The target was the ribosome maturation factor RimM from Enterobacterales.

Target sequence: MSCKKNIMNELVIGKIGTAYGIHGWIKMFSFTEKIENIFNYKPWFIQCSQNRKRKCLELEKWKYHNDSIIIKCKDINNRNAALKLTNCKITIDSNQLDILQNGNYYWKDLIGCNVVNLQHYKMGKVVDLIETGSNDVLVVQANEKDAFNVKKRLIPFIEPNVIKTVDIKHIMITVDWHPSF

Starting binder sequence: MSERQREIRKAAVRIVLYAKENRMSDDAIVFFLSYQSKEVLEFVLEFIDGDELRKRVRELIREK

This is the structural model for those sequences.
Amino acid sequence: MSCKKNIMNELVIGKIGTAYGIHGWIKMFSFTEKIENIFNYKPWFIQCSQNRKRKCLELEKWKYHNDSIIIKCKDINNRNAALKLTNCKITIDSNQLDILQNGNYYWKDLIGCNVVNLQHYKMGKVVDLIETGSNDVLVVQANEKDAFNVKKRLIPFIEPNVIKTVDIKHIMITVDWHPSF
Amino acid sequence: MSERQREIRKAAVRIVLYAKENRMSDDAIVFFLSYQSKEVLEFVLEFIDGDELRKRVRELIREK
Repeated sequence: MSCKKNIMNELVIGKIGTAYGIHGWIKMFSFTEKIENIFNYKPWFIQCSQNRKRKCLELEKWKYHNDSIIIKCKDINNRNAALKLTNCKITIDSNQLDILQNGNYYWKDLIGCNVVNLQHYKMGKVVDLIETGSNDVLVVQANEKDAFNVKKRLIPFIEPNVIKTVDIKHIMITVDWHPSF
Repeated sequence: MSERQREIRKAAVRIVLYAKENRMSDDAIVFFLSYQSKEVLEFVLEFIDGDELRKRVRELIREK
């Protein structure tokens, strides 16, 4: 006699609106209490039909446009592809609720992380955060012999636009940020 | 002013003070600020000097 374990539950955290433009941007509605919290959850899945396997949706960029959020996702590069996603639900696995949010506890985990950019330049070490009411800002103390003669860098904590990976275990944050800024 | 607005204003002051301490160029300041919310930018405008920088920050606010 065998019993199957309960399958991990999916949680709906947002919905795809309509295509925006011709290059694959799409409008998105966040169901999270703070709209931008949706971007803290990874990976996202798309559920458009009960008869289809859910599909992973890889977010590349997002921005505000007027009072809306628009997103650019991997492999969604034209209006026809974007239109196929209209009204699809964005879901996550329930185990993602264990992911730490920005705050005092998460803040303590970020302090002391080494910061490198996508070109492997050592940006410095996180020494502080500034809470802005939306996205936080990393204050990064540059190395003593910084090639750009910068003492501190202000790097927006915006996933995935600026912050590419956060590896607390290895004390490293990878960013898409130019060292001269 | 609400408590939330007071905290946003404090964040804006810290941003401006860090930018001044590091002698960030106007281009670097504007690039960084382009990632910030309209509310943060409105408070930043209260604390920055220079007609050209203020003009560029107002343009960012208009774009939000």

The structures and binding effects described here all came from computation, and none is an experimental observation.

## Design 1: positions 18 and 35

The binding prediction for Y to F at position 18 with Y to K at position 35 was a loss. In the binder's first helix, Y18 had hydrogen-bonded to target D128. Phenylalanine stayed against target V139, K152 and L154, but lacked the hydroxyl for that bond and also left I130. In the second helix, Y35 had covered target P156, I158, V162 and W177, whereas lysine reached only P156 and W177. Either mutation could have been responsible, and the starting sequence remained the template.

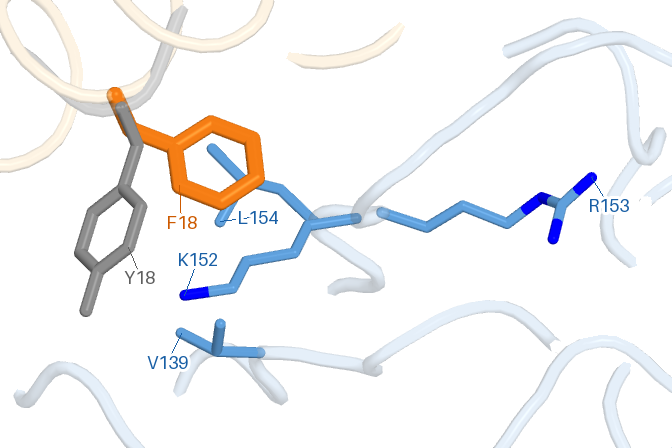
Y to F at position 18 near target V139, K152, R153 and L154, with the old binder overlaid on the new pose, the old side chain gray, the new one orange and target residues blue. Throughout, dashed lines are the polar contacts of just the one model drawn; the description keeps to bonds found in a majority of the models.

## Design 2: positions 35 and 36

Were Y to G at position 35 and Q to V at position 36 adopted, the target would be held far more weakly, by prediction. The binder could not be placed reliably. Its Q36, in the loop after the second helix, had only grazed the target, so the likelier cause was glycine, which removed the ring from the hydrophobic patch around target P156 and tends to loosen helices.

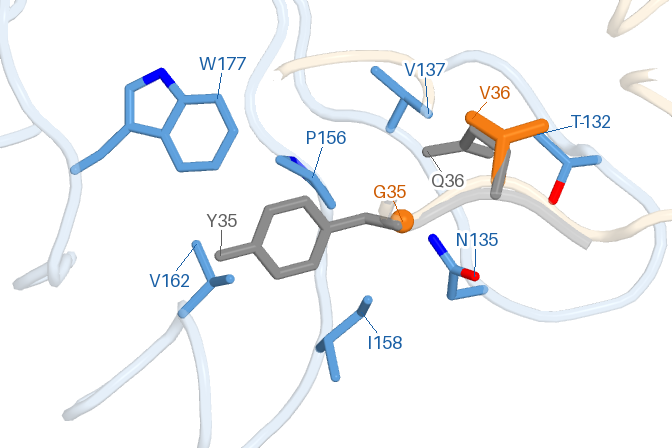
Y to G at position 35 and Q to V at position 36, overlaid on the earlier pose near target T132, V137, P156, I158 and W177.

## Design 3: positions 31 and 40

F to Y at position 31 with V to L at position 40 was predicted to make a tighter binder than the template. Tyrosine preserved the second helix's aromatic packing against target W177 and F181. In the third helix, leucine settled against target T132, which the shorter valine had hardly reached. That extra reach was a plausible source of the gain, though neither mutation was tested alone. Both went into the template.

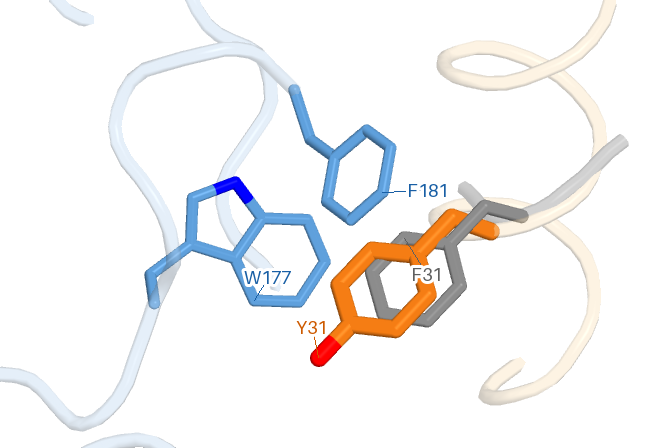
F to Y at position 31 beside target W177 and F181.

## Design 4: positions 17 and 55

Relative to the template, L to S at position 17 with K to R at position 55 was predicted to bind better. These positions, in the first and fourth helices, had no persistent contact with the target before or after, so the contacts did not explain the gain. Both mutations were carried forward.

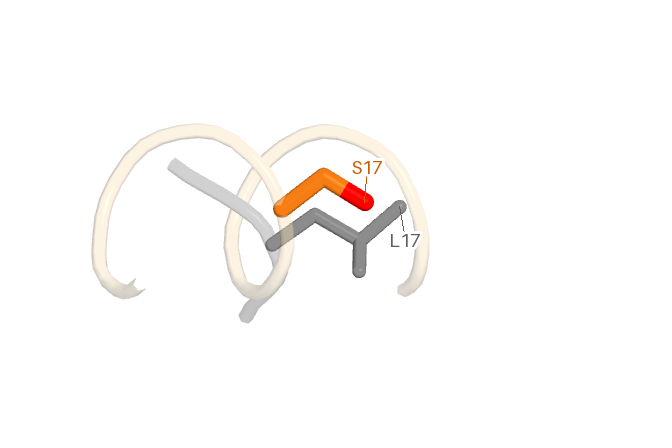
L to S at position 17, with no target residue near enough to be drawn.

## Design 5: positions 22 and 40

For N to Q at position 22 with L to M at position 40, the computed result was a loss of binding. At the end of the first helix, N22 had rested against target K151 and K152. Glutamine gave up K151 and hydrogen-bonded to the backbone of K152, while methionine stayed on target T132. Both new side chains were more flexible, and ordering them may have cost more than the bond returned. The template was unchanged.

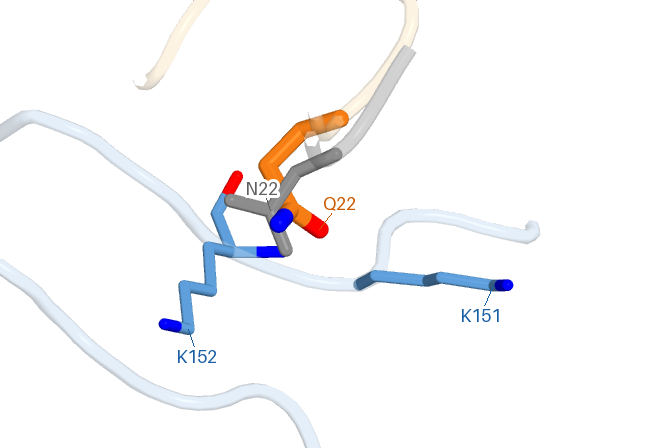
N to Q at position 22 beside target K151 and K152.

## Design 6: positions 8 and 32

With I to V at position 8 and F to N at position 32, the predicted hold on the target became far weaker. The binder's I8, in the first helix, had been marginal to the interface, but its F32, in the second, had lain across target V137, L154 and P156. Asparagine kept only L154, adding a hydrogen bond to its backbone. A small polar group was presumably poor compensation for a ring on so nonpolar a surface.

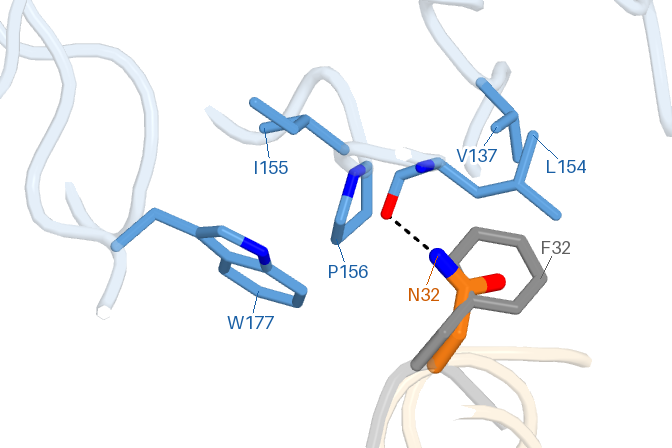
F to N at position 32 among target V137, L154, P156 and W177.

## Design 7: positions 32 and 36

F to K at position 32 with Q to D at position 36 was expected to produce a far looser binder. No dependable pose emerged, so the new contacts were unknown. The mutations put charges where the template faced target V137 and P156, and stripping water from charged groups at such a surface is usually expensive.

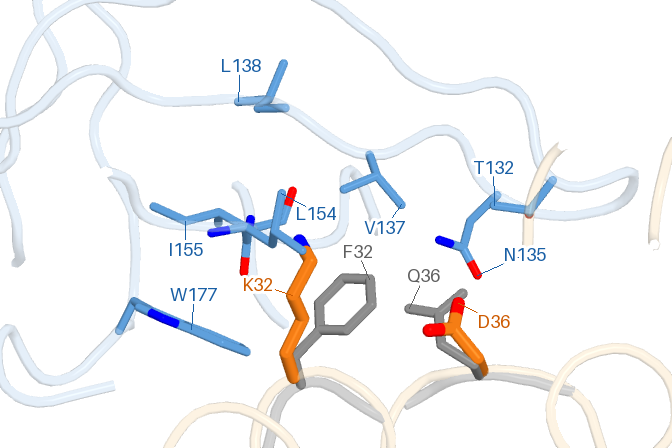
F to K at position 32 and Q to D at position 36, overlaid on the earlier pose near target T132, N135, V137 and L154.

## Design 8: positions 27 and 32

Compared with the template, D to S at position 27 with F to W at position 32 was computed to bind far worse. Binder residue 27, early in the second helix, only brushed target F181 in either form. Tryptophan retained target V137, L154 and P156, reached W177 and hydrogen-bonded to the L154 backbone, so the contacts alone did not account for the loss. The larger ring may have fitted awkwardly, or losing the aspartate may have unsettled the start of the helix.

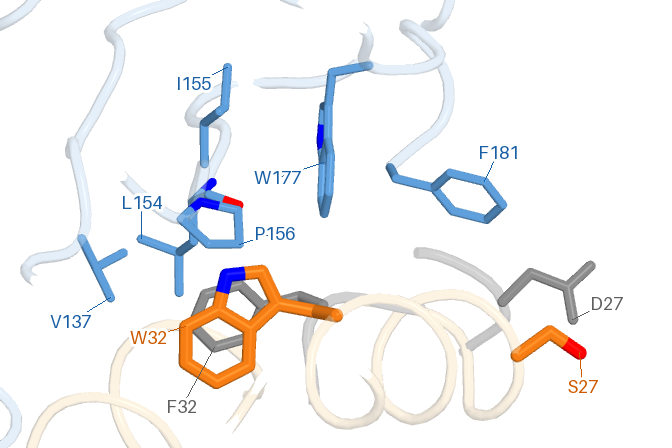
F to W at position 32 and D to S at position 27, with target V137, L154, P156, W177 and F181.

## Design 9: positions 11 and 35

The prediction for A to K at position 11 with Y to R at position 35 was a large loss of binding, and the binding mode became uncertain. In the first helix, A11 had sat against target T132, where a long lysine may not have had room. Arginine, meanwhile, brought a charge to the hydrophobic patch that the binder's Y35 had covered. The two effects could not be separated.

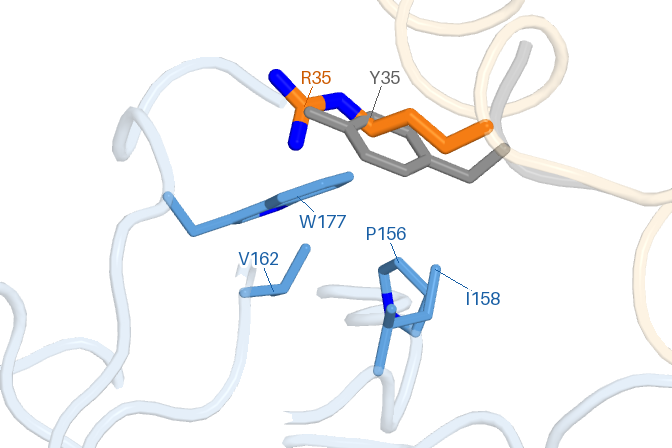
Y to R at position 35 with target P156, I158, V162 and W177.

## Design 10: positions 22 and 31

If N to Q at position 22 and Y to R at position 31 were adopted, the modelled grip on the target would be far weaker. Glutamine again lost target K151. Arginine still lay against target W177 and F181, but may have matched their rings less well than tyrosine had. Because the same glutamine had accompanied a smaller loss in design 5, suspicion fell mainly on the arginine.

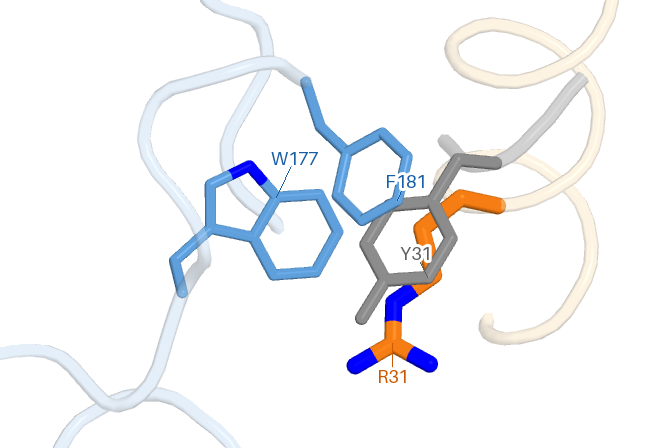
Y to R at position 31 beside target W177 and F181.

## Design 11: positions 24 and 31

M to F at position 24 with Y to H at position 31 was predicted to leave the binder neither tighter nor looser. In the loop after the first helix, phenylalanine extended methionine's contact with target L154 to K152 and R153, and histidine kept a ring on target W177 and F181. Elsewhere, binder N22 lost target K151, and binder K64 made a backbone hydrogen bond with target N66. The mutations may have been individually neutral or may have offset each other, and neither was kept.

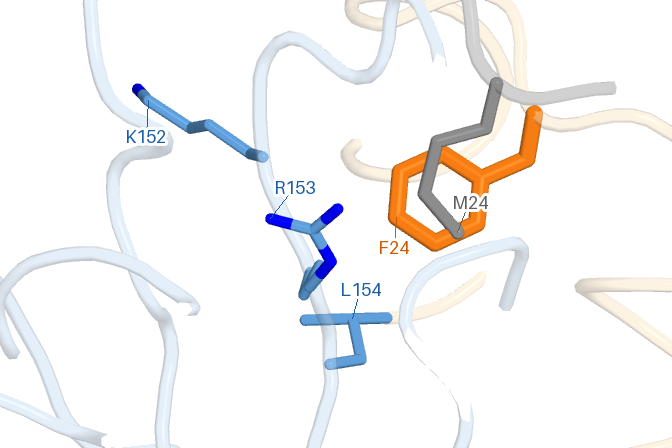
M to F at position 24 beside target K152, R153 and L154.

## Design 12: positions 14 and 15

Against the template, R to P at position 14 with I to E at position 15 was predicted to bind far worse, and it gave no trustworthy pose. The binder's R14 had formed a salt bridge with target D128 and a hydrogen bond to the L129 backbone, and had shared the packing on target I130 with binder I15. Proline could make neither polar interaction and probably disrupted the first helix, while glutamate replaced a hydrophobic contact with a charge.

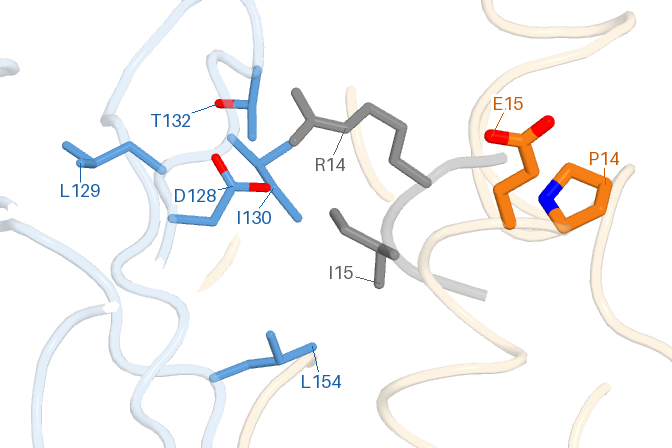
R to P at position 14 and I to E at position 15, overlaid on the earlier pose near target D128, L129 and I130.

## Design 13: positions 11 and 14

Binding was computed to fall sharply for A to T at position 11 with R to E at position 14. Threonine remained on target T132 and gained a hydrogen bond to the E131 backbone. Glutamate still touched target I130, but the salt bridge to D128 and the bond to L129 were gone. Reversing the charge beside an aspartate was the most natural explanation, although the threonine could also have contributed.

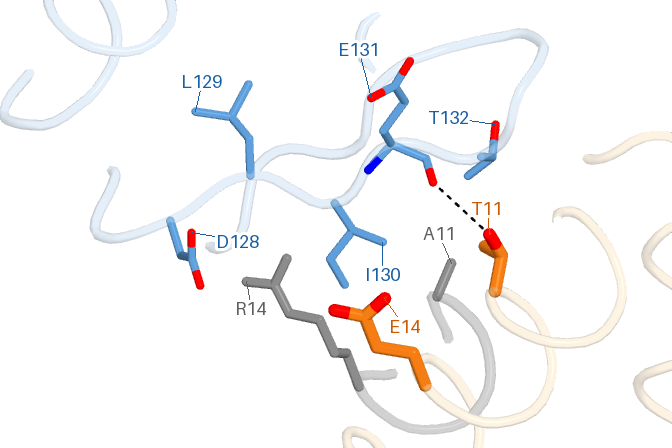
A to T at position 11 and R to E at position 14, with target D128, L129, I130, E131 and T132.

## Design 14: positions 15 and 22

Adopting I to L at position 15 and N to Y at position 22 was expected to weaken the hold on the target. Leucine kept target I130 and added V137, while tyrosine kept target K151 and K152 and hydrogen-bonded to the latter. These added contacts offered no explanation for the loss, though it echoed the results with glutamine, another larger residue, at position 22.

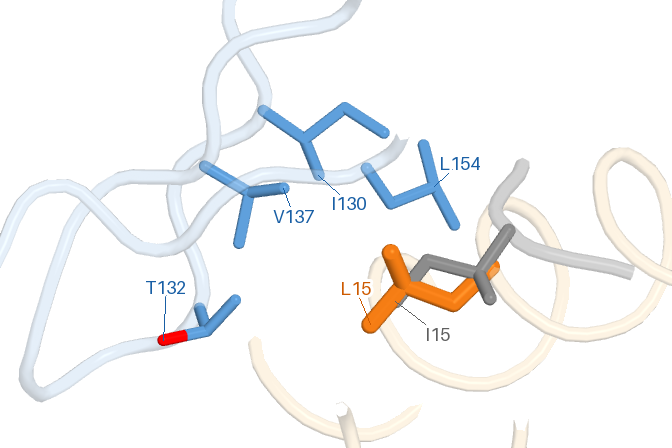
I to L at position 15 among target I130, T132, V137 and L154.

## Design 15: positions 11 and 32

A to L at position 11 with F to V at position 32 made the modelled binder much looser than the template. Its position on the target was left unresolved. Both replacements were hydrophobic, which pointed to shape: leucine may have crowded target T132, and valine was probably too short to span target V137, L154 and P156.

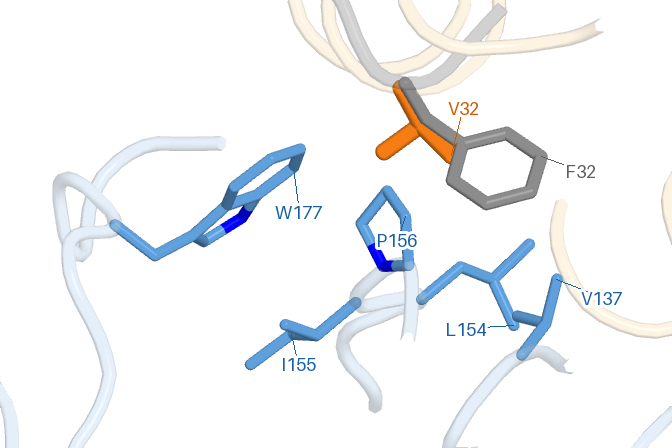
F to V at position 32, overlaid on the earlier pose near target V137, L154 and P156.

## Design 16: positions 32 and 35

Relative to the template, F to D at position 32 with Y to H at position 35 was expected to bind far worse. There was no reliable pose to inspect. The two original rings had together covered the target's hydrophobic surface from V137 and L154 across to W177, a job for which a carboxylate and a smaller, polar ring seemed ill suited.

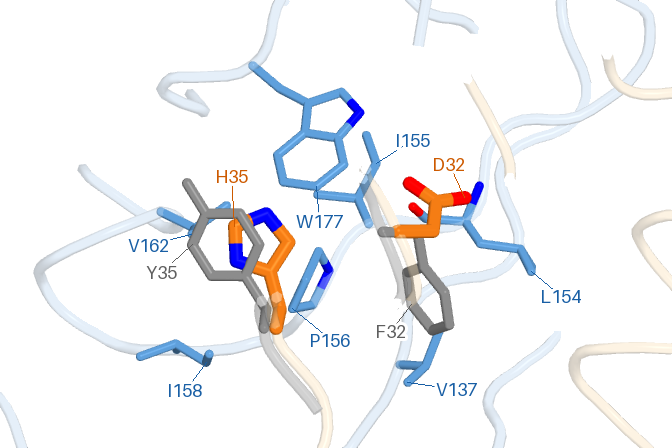
Y to H at position 35 and F to D at position 32, overlaid on the earlier pose near target V137, L154, P156, I158 and W177.

## Design 17: positions 22 and 36

The binding prediction for N to A at position 22 with Q to M at position 36 was a gain. Methionine packed against target V137 and P156, which glutamine had only skimmed, plausibly extending the hydrophobic contact beside binder F32. Alanine, which favors helices, left target K151 but stayed on K152. Nearby, binder E21 formed a salt bridge with target K152, and binder Y18 gained packing on target D128. The credit could not be divided, and both mutations entered the template.

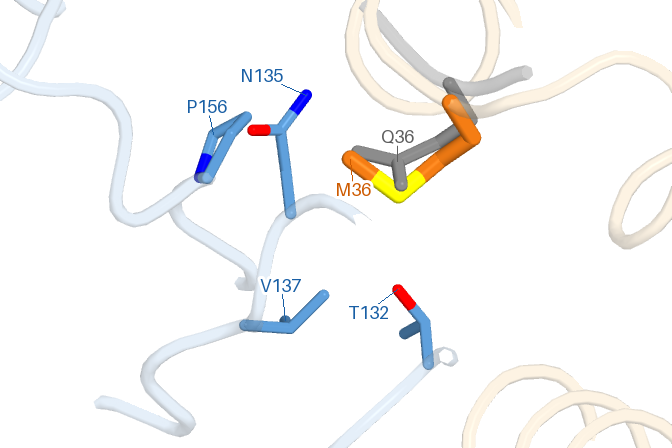
Q to M at position 36 near target T132, N135, V137 and P156.

## What the target wanted

Design 17 was the best overall, with a confidently modelled interface and predicted binding far better than at the start. It carried S17, A22, Y31, M36, L40 and R55.

Final binder sequence: MSERQREIRKAAVRIVSYAKEARMSDDAIVYFLSYMSKELLEFVLEFIDGDELRRRVRELIREK

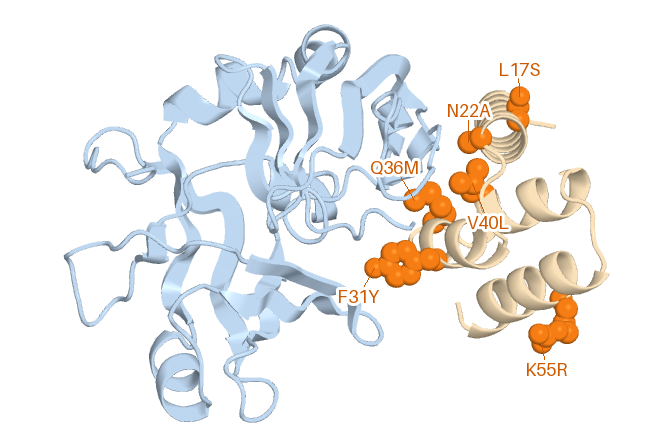
The whole final complex, with the target pale blue, the binder pale orange and side chains that differ from the start as orange spheres.

Since mutations always came in pairs, preferences at single positions were inferences. On the first helix, the predictions favored R14 and Y18 engaging target D128 while packing on I130, and E21 pairing with target K152. Alanine suited position 11, against target T132, and position 22, against target K152.

On the second helix, they favored aromatic rings: F32 on target V137, L154 and P156, Y35 on target P156, I158, V162 and W177, and Y31, or perhaps histidine, on target W177 and F181. Nonpolar M36 and L40 filled out the edges at target V137, P156 and T132.

The predictions argued against replacing F32 or Y35, putting charges on the hydrophobic surface, placing proline or an acid at position 14, and enlarging residues 11 or 22. Added hydrogen bonds or contacts were not enough in themselves, as several designs gained them and were still predicted to bind worse.